The target is pyridoxamine 5'-phosphate oxidase from Propionibacteriaceae, possibly a single domain of it. The site spans several strands and a neighbouring helix, mixing hydrophobic surface with acidic side chains.

Target sequence: MTSEPGQGVTYFSRLDADECWALLAEAEVGRVAWAHAGGILVIPANYRIHDRTIEFQTTEGGALSRLVEPTVVAFEVDEIDAETAMGWSVLIQGQSGPAAVDSDERVSWLDGERPVWVAITPGQISGRVVSGTKRGGK

Starting binder, an 87-residue minibinder: GILIMHPMTQVRRARDPETGERYRRVRVQLIVRYEDKDGQIQVTLLMVGPPRRLPADTPDAEVDAVAERITAELAARARAKVEELNR

The predicted pose of the binder on its target:
């Protein structure tokens, strides 16, 4: 069997960086993943984009608050239609650290319950289009 | 040639972070599957339209009409893009 016909094959088309950033601007929740002594953590966070940097706020003492210390991280966002199994995903590979925030924007925009701001500086950004259900509507 | 066009429409209520204005936001993405010029493989493209802002009290029927109009625009762009990619 040399190649799959179009049916039953998921094809990926690469998204360019501008398209990836445009998709990230439209979504609200991403997942931050990183390695630590206990294994790999993956934690969802509401995020914003500032100058092609991912920023999110978190509580003191929580797992995400540790990322103010520079850490290699992945950040992933997707939107996939459950009925068709079609959609997209975007992956950022980069480094965490403290966010550079203007005091007025940070205070007035941010929930006082989440005083810690983390930034993810991208090293690489890539995206995929997920196409089609294998027959049977998975 | 184009095998599939599948629109994904997303409508949500949003607020402008600078002005505080509330609005309805419409976004249409179009997933296009097509055969390459040799008919040997199928390729999938994602076409993303610019988001549209509508007044917060816009009726659902009007939102749907806007989404249909955006979808038609994206479909035309998708046909042109596939022709370009298959040249």

Every structure and binding outcome here is computed by a prediction model, not measured.

The binder meets the site with three strands. The first (positions 4 to 14) reaches the target's Glu79, Asp81 and Met86. The second (25 to 33) runs from the target's Glu26 past Trp88 to Ser131, and the third (40 to 47) covers its Leu23 and Val129. Each design is compared with the reference, the best design so far. Edited residues always belong to the binder, and the residues they touch belong to the target.

Design 1 carries R25K, Q42V and P51D. Arg25 forms a salt bridge with the target's Glu26, while Gln42 grazes Tyr11 and the loop residue Pro51 grazes Glu26. Introduce these edits and the prediction shows essentially no shift in binding. The variant cannot be placed with confidence, so its contacts are unknown, though lysine does preserve the positive charge. The starting binder remains the reference.

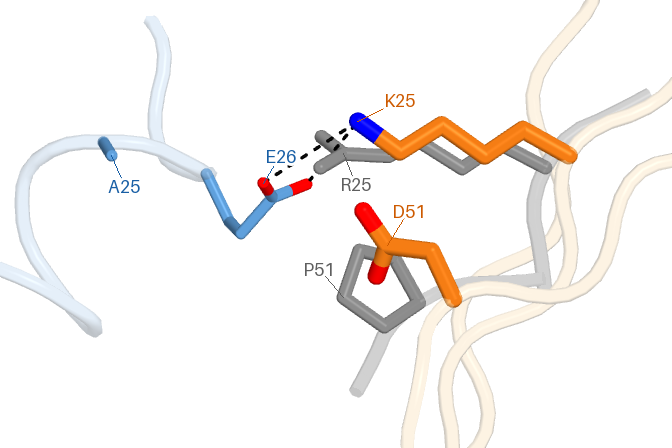
R25K and P51D near the target's Ala25 and Glu26, with old side chains in gray, new ones in orange and target residues in blue. These views use one predicted model apiece and draw its polar contacts as dashes; the text follows the consensus of the predictions, so the two can differ.

Design 2 edits the second strand with Q29D, I31T and R33I. Gln29 hydrogen-bonds to the target's Trp88, Ile31 rests on Met86, Gly87 and Val129, and Arg33 hydrogen-bonds to the Ser131 backbone. According to the prediction, the variant binds worse than the reference. No reliable pose emerges. Aspartate and threonine may be too polar for this largely hydrophobic stretch.

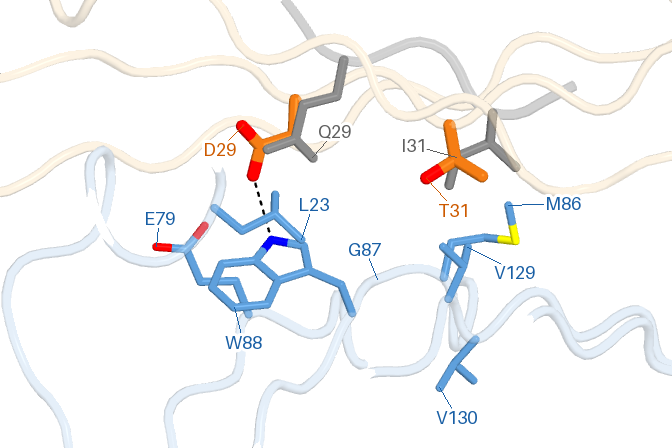
I31T and Q29D with the target's Leu23, Met86, Gly87, Trp88 and Val129.

Design 3 combines M8R, I31M and V43R. Met8 lies against the target's Gly87, Ile31 covers Met86, Gly87 and Val129, and Val43 has no stable partner. As a result of the edits, predicted affinity is neither gained nor lost. Arg8 pairs with Glu79 and Arg43 leans on Tyr11, but Met31 misses Val129 and the binder's Arg27 gives up its own bridge to Glu79. The gains and losses plausibly cancel, and the reference stands.

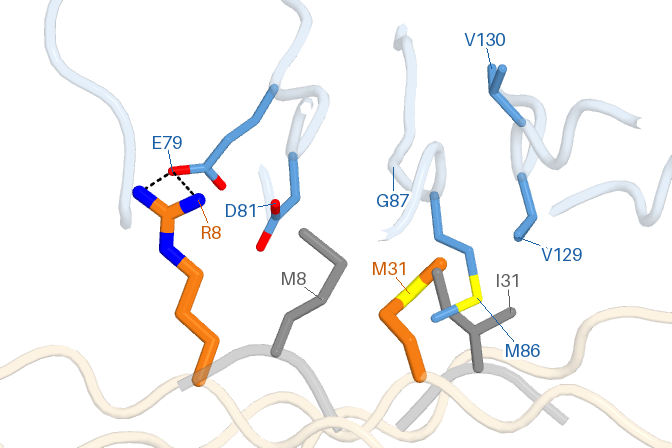
I31M and M8R beside the target's Glu79, Met86, Gly87 and Val129.

Design 4 makes Q42K and L46K on the third strand. Gln42 only brushes the target's Tyr11, whereas Leu46 sits on Leu23, Trp88 and Val129. The computed effect on binding is negative. The model finds no convincing placement, perhaps because a charged lysine is costly to bury in that hydrophobic patch.

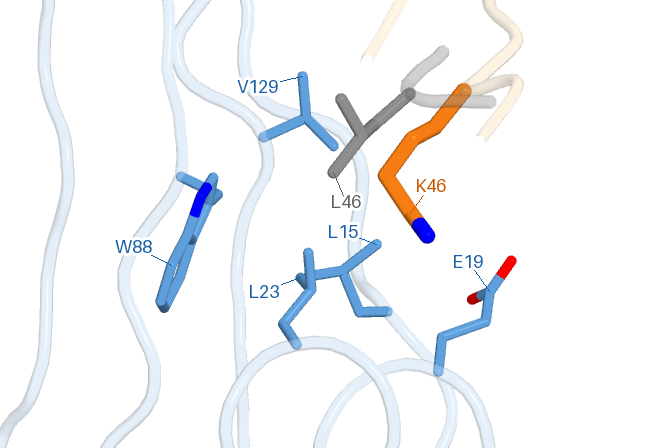
L46K with the target's Leu15, Glu19, Leu23, Trp88 and Val129.

Design 5 brings in R25N, T44M and M47R. Arg25 pairs with the target's Glu26, Thr44 touches Val129 and hydrogen-bonds to Ser131, and Met47 makes no lasting contact. When binding is assessed, the variant is predicted to bind far more strongly than the reference.

The pose shifts. Arg47 lies along Ala22 and Glu26 and forms a salt bridge with the latter, while Asn25 has no steady partner and Met44 barely reaches Val129. The binder's Leu46 leaves Leu23, its Ile41 finds Tyr11, and its Gln29 hydrogen-bonds to Glu26. The third strand seems to have reseated with arginine facing the acidic helix, although no single edit can be credited. All three carry forward in the new reference.

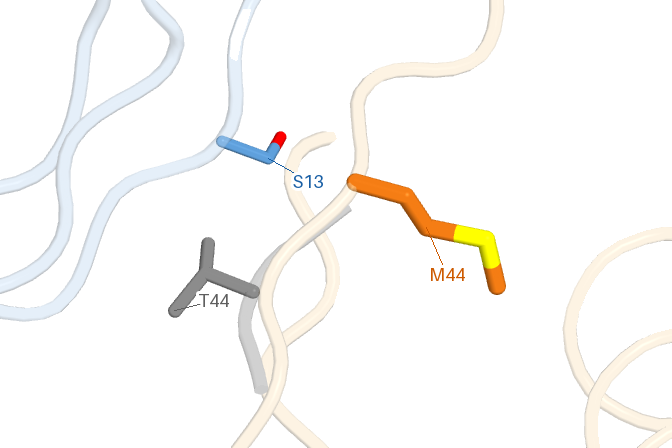
T44M near the target's Ser13, with the old binder laid onto the new pose.

Design 6 tries Q10H, P17W and I31R. Gln10 skims the target's Glu26 and Glu79, Pro17 in a loop skims Asp104, and Ile31 still covers Met86, Gly87 and Val129. Introduce this set and modelled binding declines. The pose moves again: His10 only grazes Glu79, Trp17 lands on Arg48 and Trp117, and Arg31 trades Val129 for hydrogen bonds to the backbone of Glu79 and Met86. The binder's His6 and Met8 lose packing, so the new contacts may come at the first strand's expense.

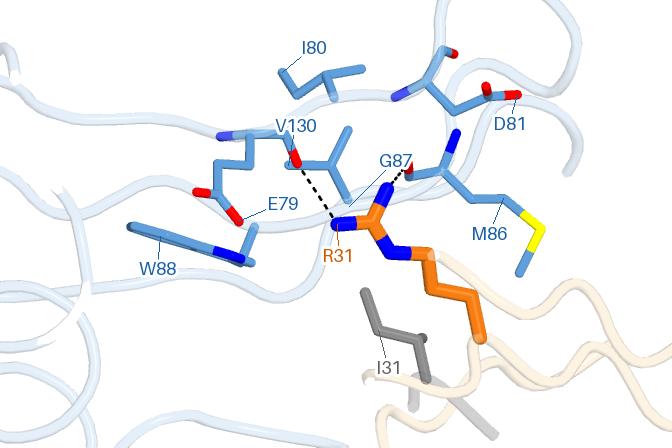
I31R among the target's Glu79, Met86, Gly87 and Trp88.

Design 7 pairs I31F with R33H. Ile31 occupies the same spot on the target's Met86, Gly87 and Val129, and Arg33 now touches Tyr11 and Met86 and hydrogen-bonds to the Gly132 backbone. The prediction has this variant binding worse than the reference. Phe31 keeps isoleucine's partners, but His33 retains only Met86. The pose shifts, and the binder's His6 and Gln29 lose hydrogen bonds to Asp81 and Glu26. The bulky ring may be pushing the sheet out of place.

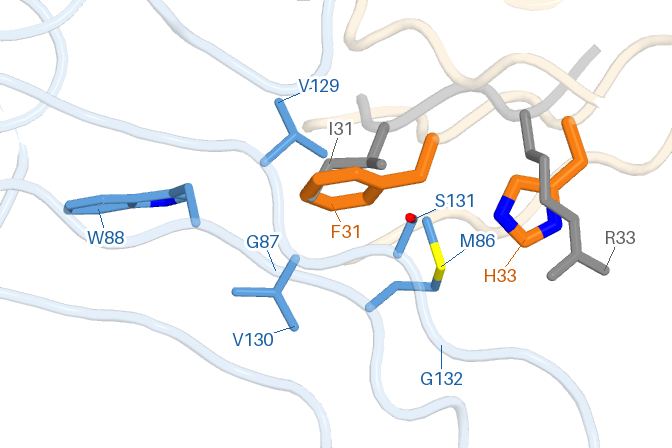
I31F and R33H with the target's Met86, Gly87, Val129, Ser131 and Gly132.

Design 8 makes I31V and V48A. Ile31 contacts the target's Met86, Gly87 and Val129, while Val48, in a loop, has no regular partner. As a result of the pair, predicted affinity is gained. Val31 keeps the same partners with a smaller side chain, and Ala48 stays off the target. The binder's Ile4 now reaches Met86, and its Val43 moves from Tyr11 to Ser13. Valine may let the sheet settle closer, though the edits are not separated. This design becomes the reference.

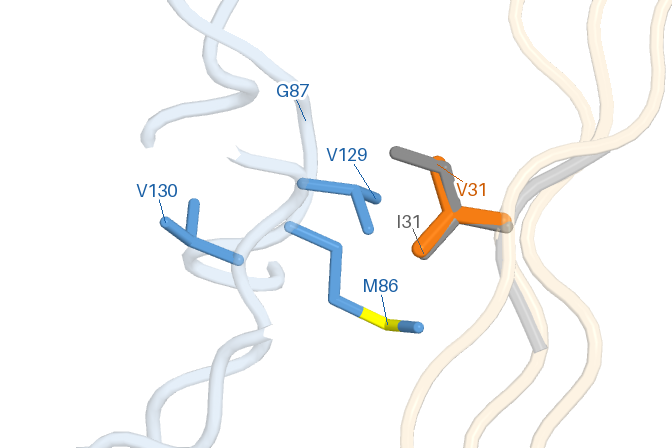
I31V against the target's Met86, Gly87, Val129 and Val130.

Design 9 carries I4V, R27A and L45D. Ile4 touches the target's Met86. Arg27 lies along Glu26, hydrogen-bonds to its backbone and bridges to Glu79. Leu45 now fills the patch of Leu23, Trp88 and Val129 that the binder's Leu46 held at the start. The predicted effect on binding is strongly negative. No pose is trustworthy, but removing a salt bridge and putting a carboxylate against hydrophobic surface are both likely costs.

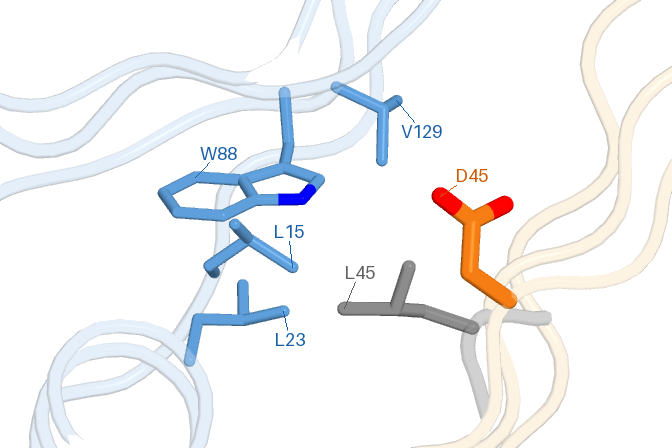
L45D facing the target's Leu15, Leu23, Trp88 and Val129.

Design 10 combines R27E, V43R, L45F and G49A. Arg27 engages the target's Glu26 and Glu79, and Val43 nestles against Phe12, Ser13, Val129 and Ser131. Leu45 covers Leu23, Trp88 and Val129, and the loop residue Gly49 grazes Glu26. Assessed for binding, the variant is expected to hold far less strongly than the reference. Its placement is uncertain. Glu27 would face like charges, and the larger side chains may not fit. V43R was tolerated in design 3, but that was before Val43 had settled into the interface.

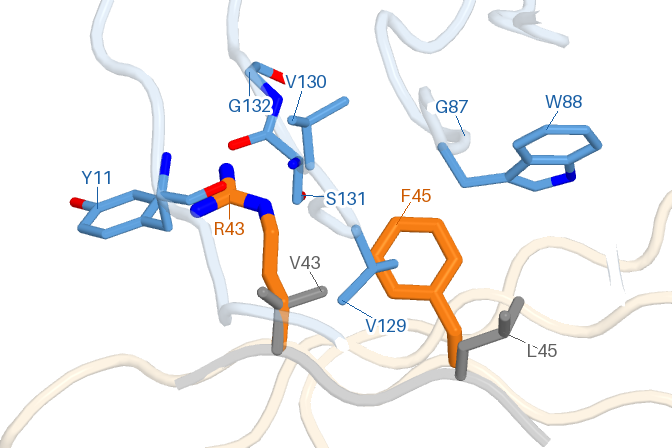
V43R and L45F near the target's Tyr11, Trp88, Val129 and Ser131, with the variant laid onto the earlier design's pose.

Design 11 makes V32P, I41L and L45I. Val32 barely meets the target's Met86, Ile41 rests on Tyr11, and Leu45 sits on Leu23, Trp88 and Val129. Introduce these and the model gives a decline in binding. Leu41 and Ile45 keep the same partners, Pro32 has none, and the binder's Val31 slips off Gly87. Proline lacks the backbone amide hydrogen used in sheet pairing, so it may distort the second strand.

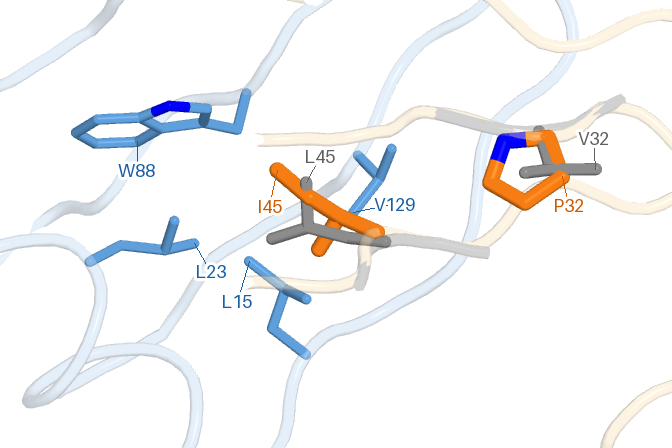
L45I and V32P with the target's Leu15, Leu23, Trp88 and Val129.

Design 12 introduces I4R and Q40R. Ile4 lies on the target's Met86, and Gln40 has no consistent contact. According to the prediction, the variant binds about as well as the reference. Arg4 touches Thr84 as well as Met86, and Arg40 finds no partner. The binder's His6 loses its hydrogen bond to Thr84 and its Arg47 leaves Ala22, which may offset the added reach. Neither edit is kept.

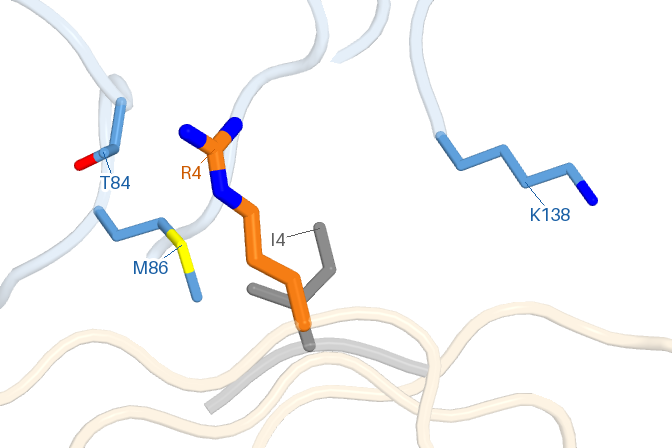
I4R beside the target's Thr84, Met86 and Lys138.

Design 13 carries V31I, V43A, R47A and A48L. Val31 covers the target's Met86, Gly87 and Val129, and Val43 meets Phe12, Ser13, Val129 and Ser131. Arg47 runs along Ala22 and Leu23 to pair with Glu26, while Ala48 is free. As a result of these edits, much predicted affinity is lost. Ile31 keeps valine's partners and Leu48 touches nothing steadily. Ala43 makes a backbone hydrogen bond to Ser13 but packs only against Val129, and Ala47 loses the helix altogether. Trimming both third-strand side chains is the likely cost.

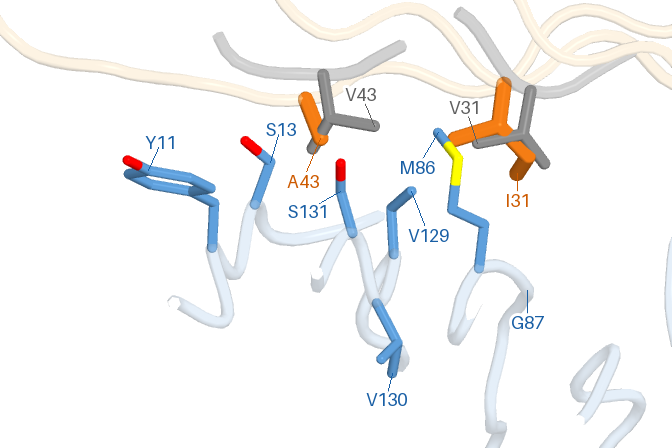
V43A and V31I with the target's Ser13, Met86, Gly87, Val129 and Ser131.

Design 14 combines I4E, V11E, A14L and V31I. Ile4 touches the target's Met86, Val31 touches Met86, Gly87 and Val129, and Val11 and Ala14 have no stable partners. The modelled effect on binding is negative. Glu4 and Ile31 keep the old contacts, and Glu11 and Leu14 make none, so the contacts do not explain the result.

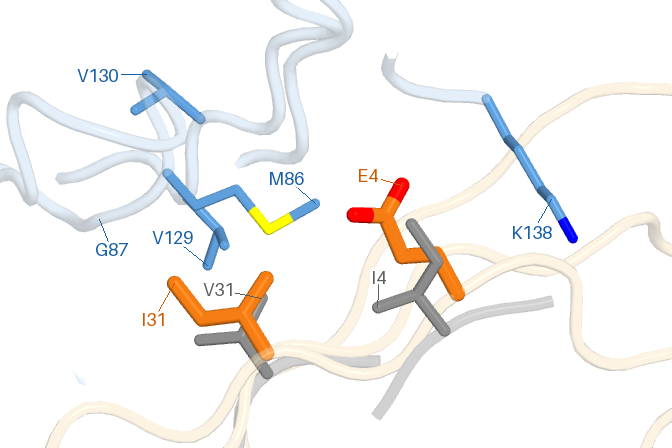
V31I and I4E near the target's Met86, Gly87, Val129 and Lys138.

Design 15 makes Q29H, V43A and R47P. Gln29 hydrogen-bonds to the target's Glu26 and Trp88, Val43 fits against Phe12, Ser13, Val129 and Ser131, and Arg47 holds the helix at Ala22, Leu23 and Glu26. In the binding assessment, this variant is predicted to bind far less strongly than the reference. The model cannot settle on a pose. As in design 13, positions 43 and 47 both lose side-chain reach, and proline may also disturb the strand.

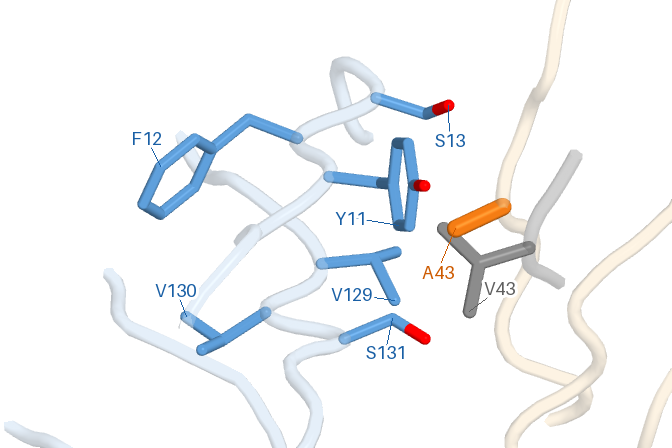
V43A among the target's Tyr11, Phe12, Ser13, Val129 and Ser131.

Design 16 tries I4S, R27Y, I41M and R47L. Ile4 and Ile41 rest on the target's Met86 and Tyr11, respectively. Arg27 bridges to Glu79 and Arg47 to Glu26. Introduce the four edits and computed binding falls steeply. Tyr27 still touches Glu26 and Leu47 touches Leu23, but both salt bridges are gone. Ser4 hardly reaches Met86, and Met41 lets go of Tyr11. Packing alone seems a poor substitute for positive charge on this acidic side of the site.

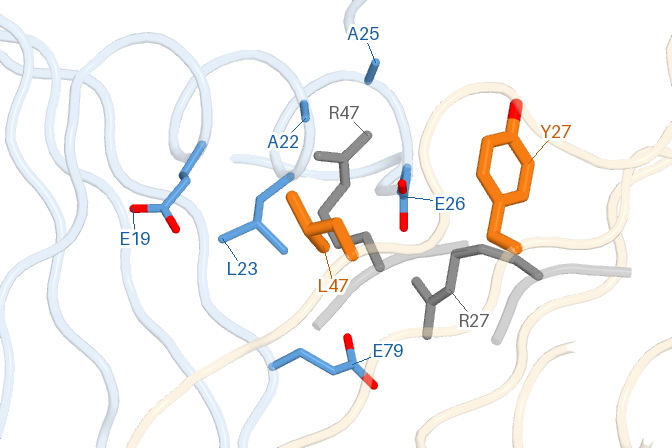
R47L and R27Y with the target's Glu19, Ala22, Leu23, Glu26 and Glu79.

Design 17 pairs H6Q with R33V. His6 lies against the target's Asp81, Thr84 and Met86, hydrogen-bonding to Thr84. Arg33 touches Tyr11 and hydrogen-bonds to Ser131 and the Gly132 backbone. The prediction puts binding far below that of the reference. Gln6 keeps only Met86, and Val33 just skims Met86 and Ser131. The binder's Val31, Val43 and Arg47 also shed contacts, suggesting a general loosening that cannot be assigned to either edit alone.

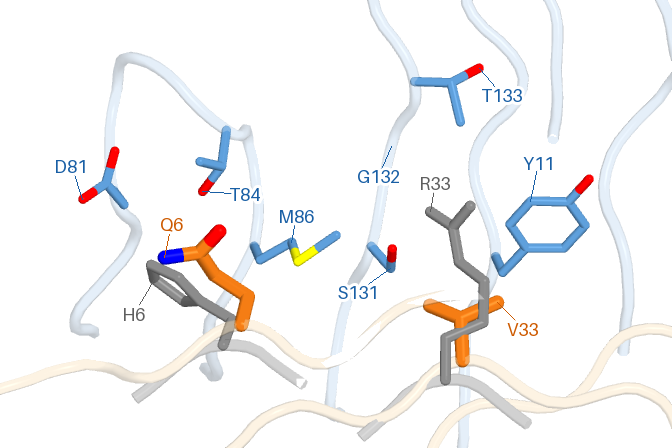
H6Q and R33V near the target's Tyr11, Asp81, Thr84, Met86, Ser131 and Gly132.

Design 18 carries I4R, Q29L, R33A and G49E. Ile4 touches the target's Met86, and Gln29 hydrogen-bonds to Glu26 and Trp88. Arg33 engages Tyr11, Ser131 and Gly132, and Gly49 brushes Glu26. As a result of this set, predicted affinity rises.

Arg4 extends over Thr84, Met86 and Lys138 and hydrogen-bonds to the backbone of Gly137 and Lys138. Leu29 packs against Leu23 and Trp88, Ala33 only grazes Met86 and Ser131, and Glu49 has no steady partner. The binder's Arg12 switches its salt bridge from Glu28 to Glu26. I4R brought no net gain in design 12, so the benefit may lie in the combination: leucine suits the hydrophobic patch, and alanine may leave room for Arg4. Since Arg33 is dispensable here, design 17 may have suffered more from losing His6 or from valine's shape. All four edits are kept.

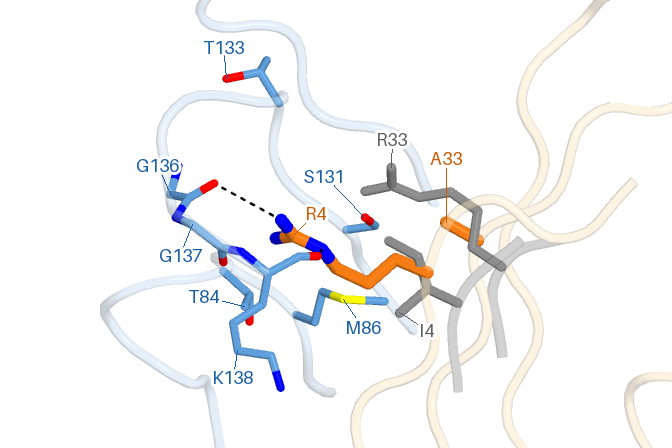
I4R and R33A with the target's Thr84, Met86, Ser131, Gly137 and Lys138.

Design 18 is the best overall, with a confidently modelled interface and far better predicted binding than the starting binder. It accumulates I4R, R25N, Q29L, I31V, R33A, T44M, M47R, V48A and G49E.

Final sequence: GILRMHPMTQVRRARDPETGERYRNVRVLLVVAYEDKDGQIQVMLLRAEPPRRLPADTPDAEVDAVAERITAELAARARAKVEELNR

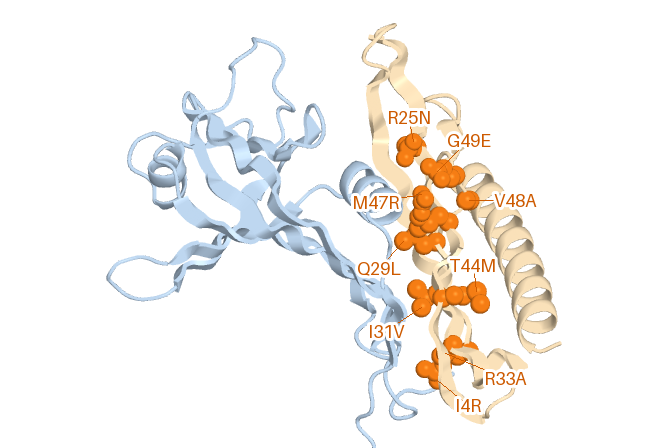
The whole final complex, with the target in pale blue, the binder in pale orange and side chains that differ from the start as orange spheres.

The predictions favor a compact hydrophobic centre flanked by positive charge, with the caution that every design changes several positions at once. In the centre, they favor binder Leu29 on the target's Leu23 and Trp88, Val31 on Met86, Gly87 and Val129, and Leu45 on Leu15, Leu23 and Val129. Binder Val43 fits against the target's Tyr11, Phe12 and Val129 to Ser131, with a backbone hydrogen bond to Ser13, while Ile41 rests on Tyr11.

Around that centre, they favor arginines facing the acidic residues: binder Arg27 to the target's Glu79, Arg12 to Glu26, and Arg47 to the helix, where its partner in the final model is Glu19. On the first strand, His6 covers the target's Asp81 and Met86, and Arg4 reaches the backbone at Gly137 and Lys138, in a design with a small residue at binder position 33.

The predictions disfavor designs that put charge into the hydrophobic patch, enlarge binder position 31 beyond valine, shrink Val43, replace His6, Arg27 or Arg47, or place proline in a contacting strand.